Designing a minibinder for a Stenotrophomonas fimbrial-type adhesion protein

A binder at this site must cover exposed valines and, close by, accommodate charged arginines that are costly to take out of water. The surface is made mostly of β-strands and belongs to a fimbrial-type adhesion domain-containing protein from Stenotrophomonas. A 94-residue minibinder meets it with its second and third helices. All structures and binding effects here are computed rather than measured.

Target sequence: MFRPLLSLSLLLCAATVHAQDSQAFTMSGEILPGVCKVAFPDVDLGSHQASLFTGSYATAYVDFSGTVSDCDAQVLRVAMTFTGAADSSNASLFQGVPGVGIELVRVVGAVNVPIAPGGRTQYTTAAGVYPYRARFRQSAATVGAGRVTRPITVSLTYN

Starting binder sequence: MKELKRLLEEMLENVEKMSPEDIDKQLAKIVNAADKDIDETEKVDKSLEVDLLLKEILRLVVELGNTTDKERMKEILRELLDVVDRVEEIVRSN

Structure prediction before any mutation:
């Protein structure tokens, strides 16, 4: 046992000659993508009598906003993509009940710009309060009744 | 920028004889074309110069949507066309 320890020390001295000429070290880290926080409220479009939907009816708009905050400094602009089921009678509307879809619009100044399912909006800034409107819109000659609860997913793309 | 440019030119030529309903429909088309054409431009050019011009396009489109005066609309439309032309010039030369 004593002899192997002394031989190991001699081998370590030979190995350290090369280790003293060069040494390795590890660099590590992580590059994270720039993101923001996003919040959209639940939107209640109200209760409406089916008898109002006589052919081409639409309810009054309900105003709401998306809030984008706490953006990383490199995020200069945001784009939003609105995903959800489409109305079976009008693919430009989100699904409601048979014959009545949900119309989503982006507010640009005084103009209401329709957003279809899968539709995308772009903004000049990242952080902000972004105005939208929604309503029921008739999509067929006859309408069903029922309670409507439909998820709409907002996906953000940062620039 | 082809579709956005076409819609801007169409509106500038016809705005004096457009009804408020026609203006609203055209503005909705302009907003949608701006969103699409900006997205396509970003795919081919990510420079800061182009990004700033794309932000200016979006700013002017918002201002256009806020305007009811037809003379002011024409001024904004001319500015938009100038910026679109500048973007196309930079992107083509790269």
């Amino acid at each position: 046992m004593f002899r192997p320890l002394l031989s190991l020390s001699l081998l370590l001295c030979a190995a350290t000659v090369h280790a003293q000429d060069s040494q390795a070290f590890t660099m590590s880290g992580e590059i994270l993508p720039g993101v923001c926080k996003v919040a959209f409220p639940d939107v209640d479009l109200g209760s409406h009598q089916a008898s109002l939907f006589t052919g081409s009816y639409a309810t009054a708009y309900v105003d709401f906003s998306g809030t984008v905050s706490d953006c990383d400094a490199q995020v200069l602009r945001v784009a939003m993509t609105f995903t959800g089921a489409a109305d079976s009678s009008n693919a430009s509307l989100f699904q409601g009940v048979p014959g009545v879809g949900i119309e989503l619009v982006r507010v640009v100044g005084a103009v209401n710009v329709p957003i279809a399912p899968g539709g995308r909006t772009q903004y000049t800034t990242a952080a902000g309060v972004y105005p939208y409107r929604a309503r029921f819109r008739q999509s067929a000659a006859t309408v069903g009744a029922g309670r409507v609860t439909r998820p709409i997913t907002v996906s953000l793309t940062y620039n | 920028m082809k579709e956005l440019k076409r819609l801007l030119e169409e509106m500038l030529e016809n705005v004096e004889k457009m009804s408020p309903e026609d203006i609203d429909k055209q503005l909705a088309k302009i907003v949608n074309a701006a969103d699409k054409d900006i997205d396509e431009t970003e795919k081919v050019d990510k420079s800061l110069e182009v990004d700033l011009l794309l932000k200016e396009i979006l700013r002017l489109v918002v201002e256009l949507g806020n305007t009811t005066d037809k003379e002011r609309m024409k001024e904004i439309l001319r500015e938009l066309l100038d910026v679109v032309d500048r973007v196309e010039e930079i992107v083509r030369s790269n």

Each mutant makes one change in the binder and is compared with the current lead, the best design so far. Initially, that is the starting design.

The first change is N66→Q in helix 3, where the asparagine rests against G109 in a target loop. It is predicted to be neutral and is not kept. Glutamine touches the same glycine, so a longer amide appears to add nothing.

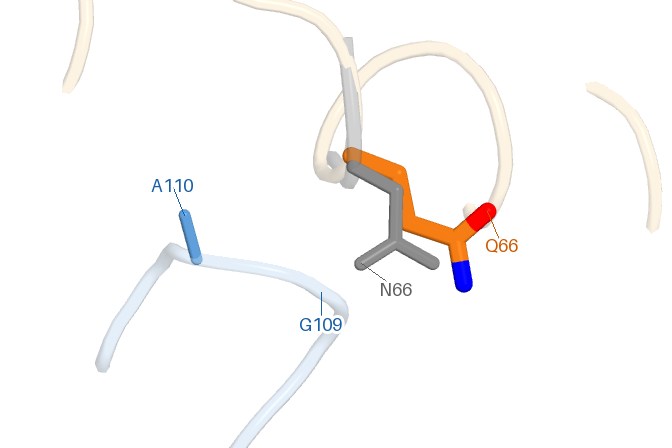
N66→Q beside target G109 and A110, with the old side chain gray, the new one orange and target residues blue. In every panel, a dashed line is a polar contact in that particular model; the text follows the consensus of the predictions, so the two can differ.

In helix 2, D39→K replaces an aspartate that forms a salt bridge with target R120. The predicted effect is strongly deleterious, and D39 stays. The mutant cannot be placed reliably on the target, plausibly because charge reversal turns attraction to the arginine into repulsion.

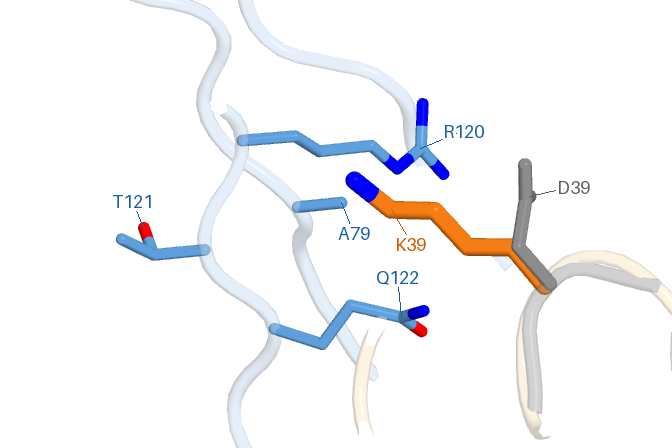
D39→K overlaid on the current lead's pose, with target A79, R120, T121 and Q122.

N66→K puts lysine in place of the asparagine lying against target G109. This is predicted to be beneficial, and the mutant becomes the current lead. Lysine only grazes G109, while binder L54 and L58 gain contact with target R77. The local contacts do not explain the gain, which may reflect the added charge or a small shift of helix 3.

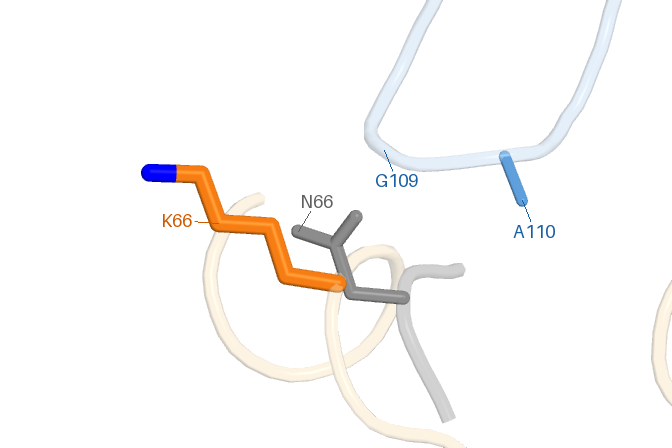
N66→K near target G109 and A110.

E42→S shortens a helix 2 glutamate that is salt-bridged to target R77. The change is predicted to be deleterious and is dropped. Serine still hydrogen-bonds to R77, but an uncharged hydroxyl is probably a weaker partner for arginine than a carboxylate.

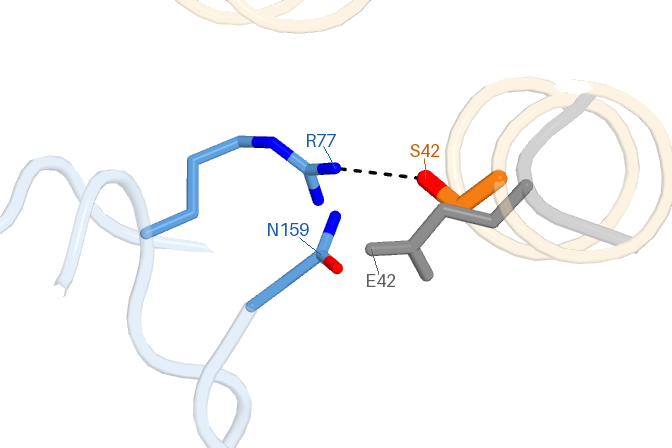
E42→S with target R77 and N159.

Binder V62, in helix 3, only brushes target V108. Lengthening it through V62→M is predicted to be deleterious, so valine remains. Methionine does pack against V108, which leaves the loss unexplained by contacts. Ordering its flexible side chain may cost more than the packing returns.

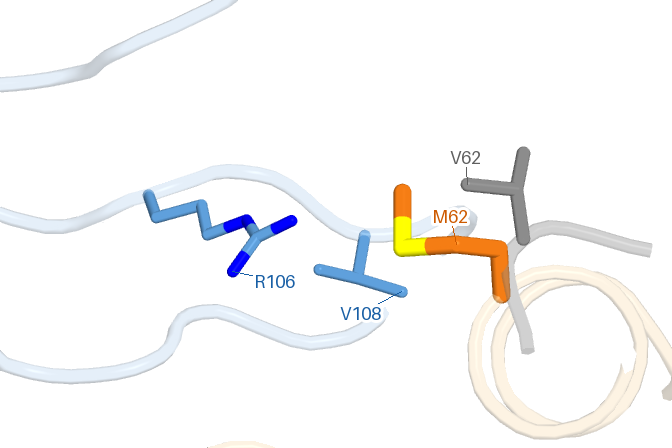
V62→M near target R106 and V108.

D51→N removes the charge from a helix 3 aspartate that forms a salt bridge with target R77. The predicted effect is beneficial, and N51 joins the current lead. Asparagine hydrogen-bonds to R77 and lies against target L76, which binder K55 now also touches. Since binder E42 already offers R77 a countercharge, a neutral amide may suffice here and be easier to bury beside leucine.

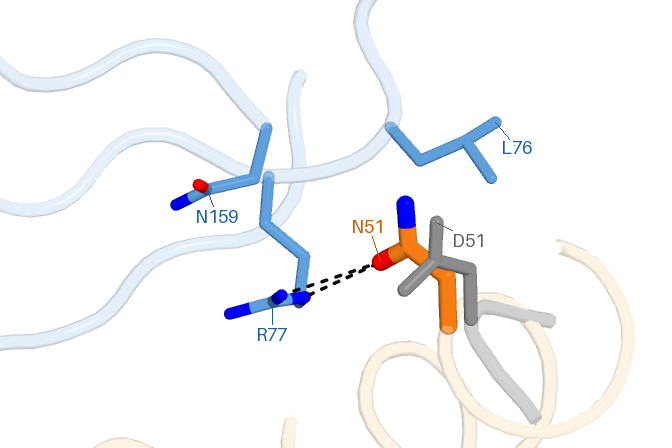
D51→N with target L76, R77 and N159.

A28→I enlarges a helix 2 alanine that scarcely reaches target V111, N112 and V113. It is predicted to be beneficial and is carried forward. Isoleucine packs against both valines, although binder K55 loses its contact with target L76. Better burial of the valine patch is the likely source of the gain.

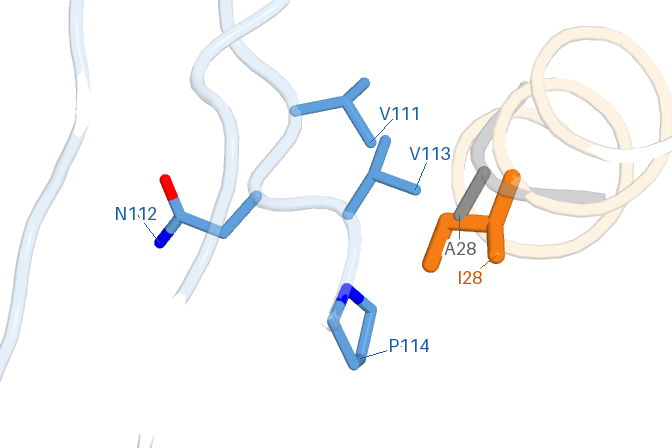
A28→I facing target V111, N112, V113 and P114.

N51→Q adds a methylene to the amide that touches target L76 and hydrogen-bonds to R77. This is predicted to be strongly deleterious, and N51 is retained. Glutamine keeps the hydrogen bond but loses the leucine contact, suggesting that the shorter amide has the right reach to serve both neighbors.

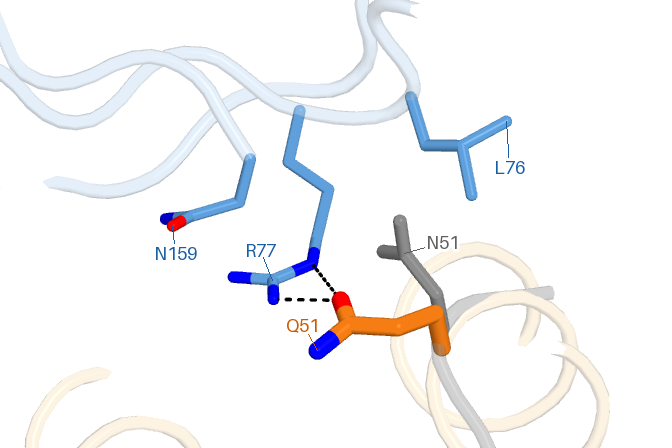
N51→Q with target L76, R77 and N159.

D35→Q alters a helix 2 aspartate that forms a salt bridge with target R106, packs against T121 and Q122, and shares backbone-mediated hydrogen bonds with Q122. A strongly deleterious effect is predicted, so the current lead stands. Glutamine preserves the packing and the bond to the Q122 backbone, but loses the salt bridge and the bond from its own backbone. Both charge and length may matter.

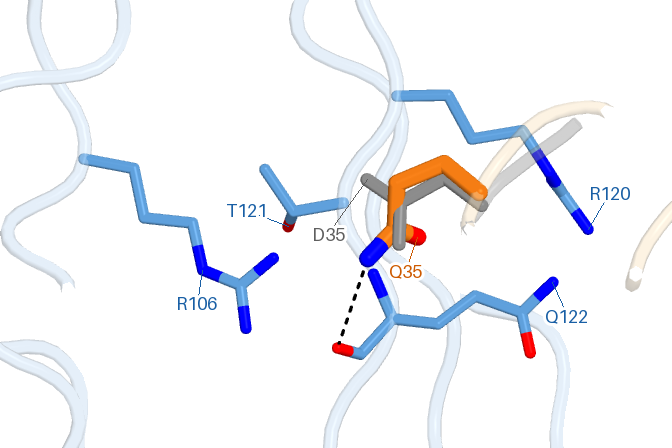
D35→Q among target R106, R120, T121 and Q122.

L54→F places an aromatic ring where a helix 3 leucine leans on target R77. The change is predicted to be neutral, and leucine stays. Phenylalanine meets the same arginine, apparently with no advantage from its larger surface.

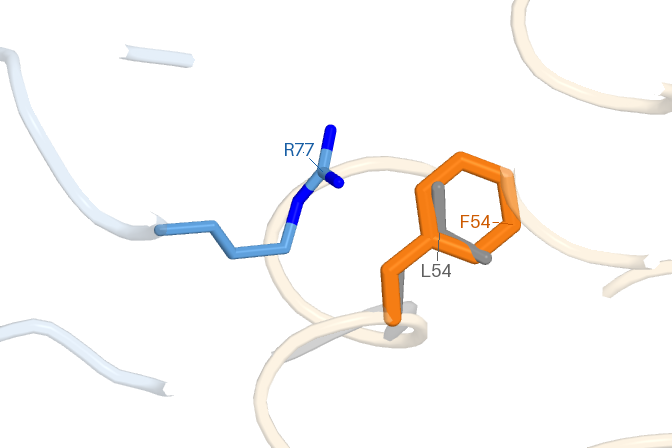
L54→F beside target R77.

I28→L moves the branch point of the side chain covering target V111 and V113. It is predicted to be strongly deleterious and is set aside. Leucine only skims target V111 through P114, although binder D24 gains contact with V111 and binder K55 with target L76. The two isomers are similarly hydrophobic, so shape probably separates them.

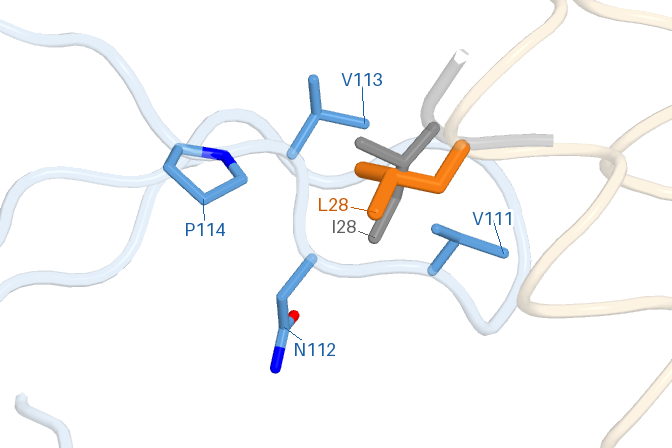
I28→L facing target V111, N112, V113 and P114.

Binder I38, in helix 2, packs against target Q122. Making it smaller and polar with I38→T is predicted to be strongly deleterious, and isoleucine is kept. Threonine hydrogen-bonds to Q122, but binder D39 loses its hydrogen bond to that residue, and binder E42 trades its salt bridge with target R77 for simple packing. Binder L58 also leaves target Y123, while binder K55 gains a hydrogen bond to target T125. Isoleucine may therefore help hold the surrounding polar contacts in position.

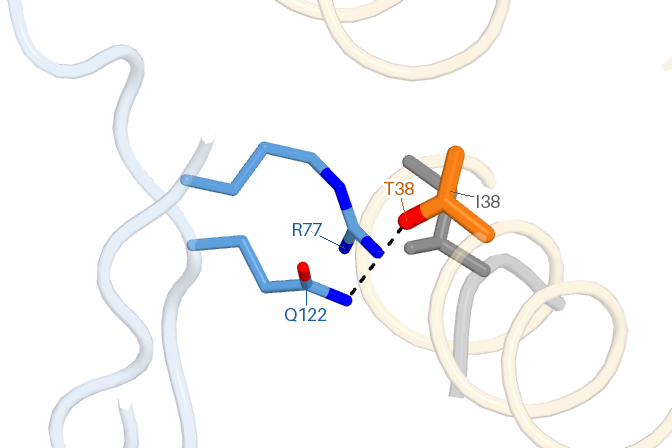
I38→T with target R77 and Q122.

D35→N substitutes an amide of similar size for the aspartate that engages target R106, T121 and Q122. The predicted effect is strongly deleterious, leaving D35 in place. Asparagine hydrogen-bonds to the target backbone at R120 and Q122 and still packs against Q122, but the R106 salt bridge and T121 contact are gone. With size nearly unchanged, lost charge is the likeliest cause.

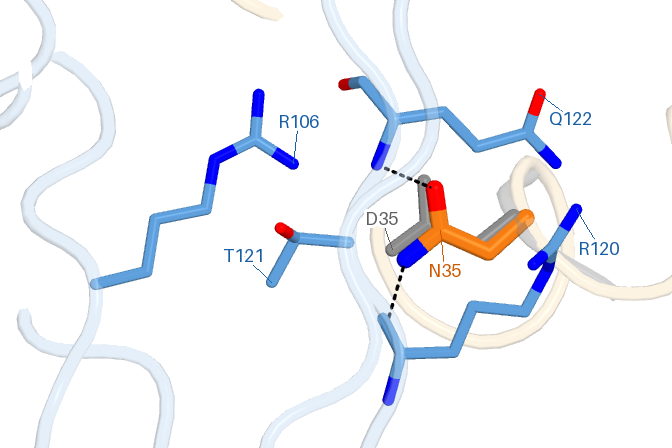
D35→N among target R106, R120, T121 and Q122.

L27→F enlarges a helix 2 leucine that rests on target V111. This mutant takes over as the current lead, since the change is predicted to be beneficial. The ring spans target V108 and V111, and binder D24, I28 and L58 gain contacts with target V111, P114 and T124, respectively. A broader side chain probably covers the hydrophobic patch more fully.

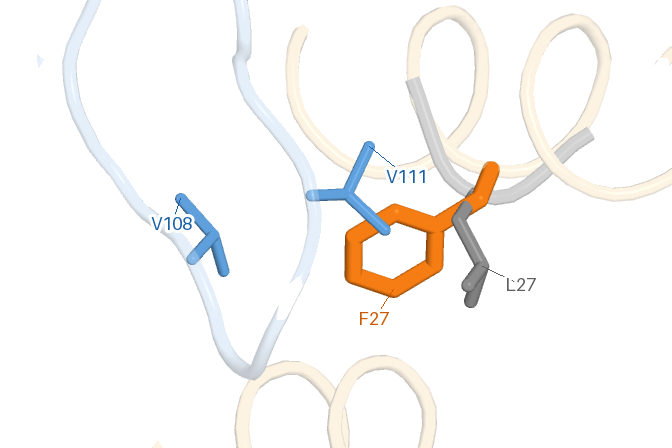
L27→F near target V108 and V111.

I28→S puts a small polar residue where isoleucine now contacts target V111, V113 and P114. The change is predicted to be strongly deleterious and is not adopted. Serine makes only glancing contact with target V111, N112 and V113. As with alanine and leucine, poor coverage of the valines is the likely weakness.

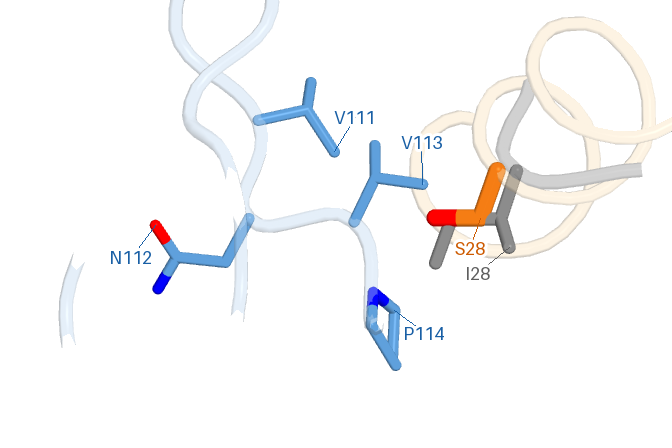
I28→S facing target V111, N112, V113 and P114.

D35→Y brings a phenol ring to the position that pairs with target R106 and contacts T121 and Q122. It is predicted to be deleterious, so aspartate remains. Tyrosine keeps the packing and hydrogen-bonds to R106, but gives up the salt bridge and the bond to the Q122 backbone. Retaining a link to R106 may be why the penalty is milder than for either amide.

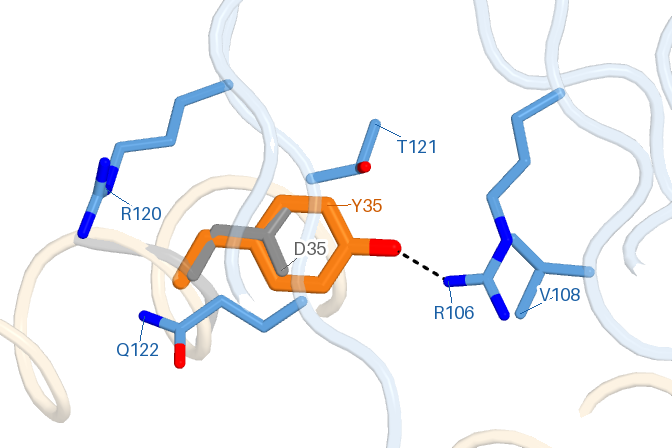
D35→Y among target R106, V108, R120, T121 and Q122.

K66→R exchanges the lysine, which now sits against target G109, for another basic residue. The predicted effect is neutral, and lysine stays. Arginine makes the same contact. Glutamine matches asparagine here and arginine matches lysine, which suggests a preference for positive charge, though no charged partner is evident.

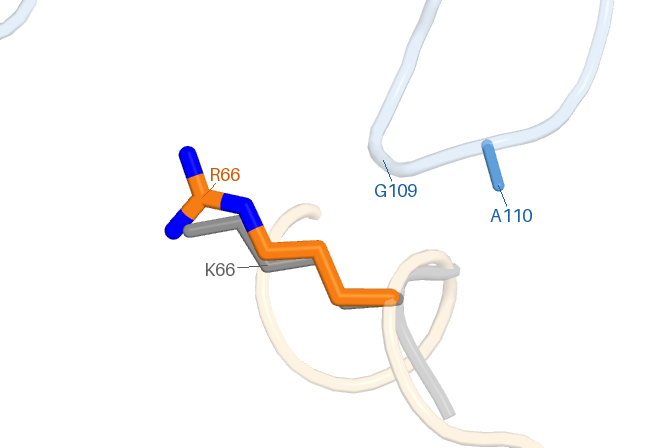
K66→R beside target G109 and A110.

The best design of the series carries L27→F, A28→I, D51→N and N66→K. It is predicted to bind far better than the start, and its interface is modeled with confidence.

Final binder sequence: MKELKRLLEEMLENVEKMSPEDIDKQFIKIVNAADKDIDETEKVDKSLEVNLLLKEILRLVVELGKTTDKERMKEILRELLDVVDRVEEIVRSN

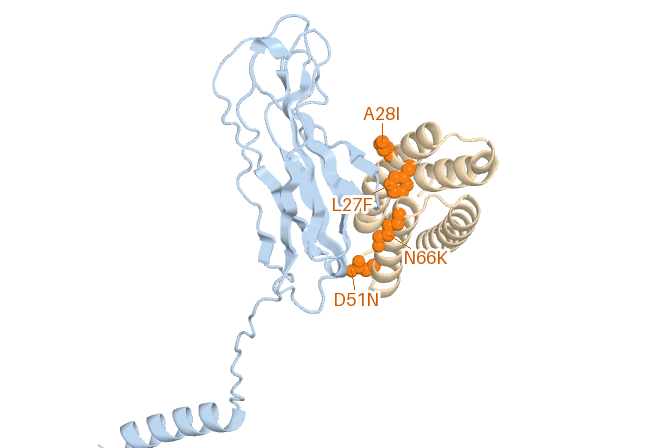
The final complex, with the target pale blue, the binder pale orange and side chains that differ from the start as orange spheres.

For this target, the predictions favor well-fitted hydrophobic residues over the valine patch: phenylalanine at binder position 27 and isoleucine at 28. They favor acids at binder positions 35, 39 and 42, paired with target R106, R120 and R77, respectively, with binder I38 packed against target Q122. On helix 3, they prefer a short neutral amide at 51 and a basic residue at 66, while 54 accepts leucine or phenylalanine. They disfavor neutralizing or reversing those helix 2 acids, small residues or leucine at 28, threonine at 38, glutamine at 51 and methionine at 62.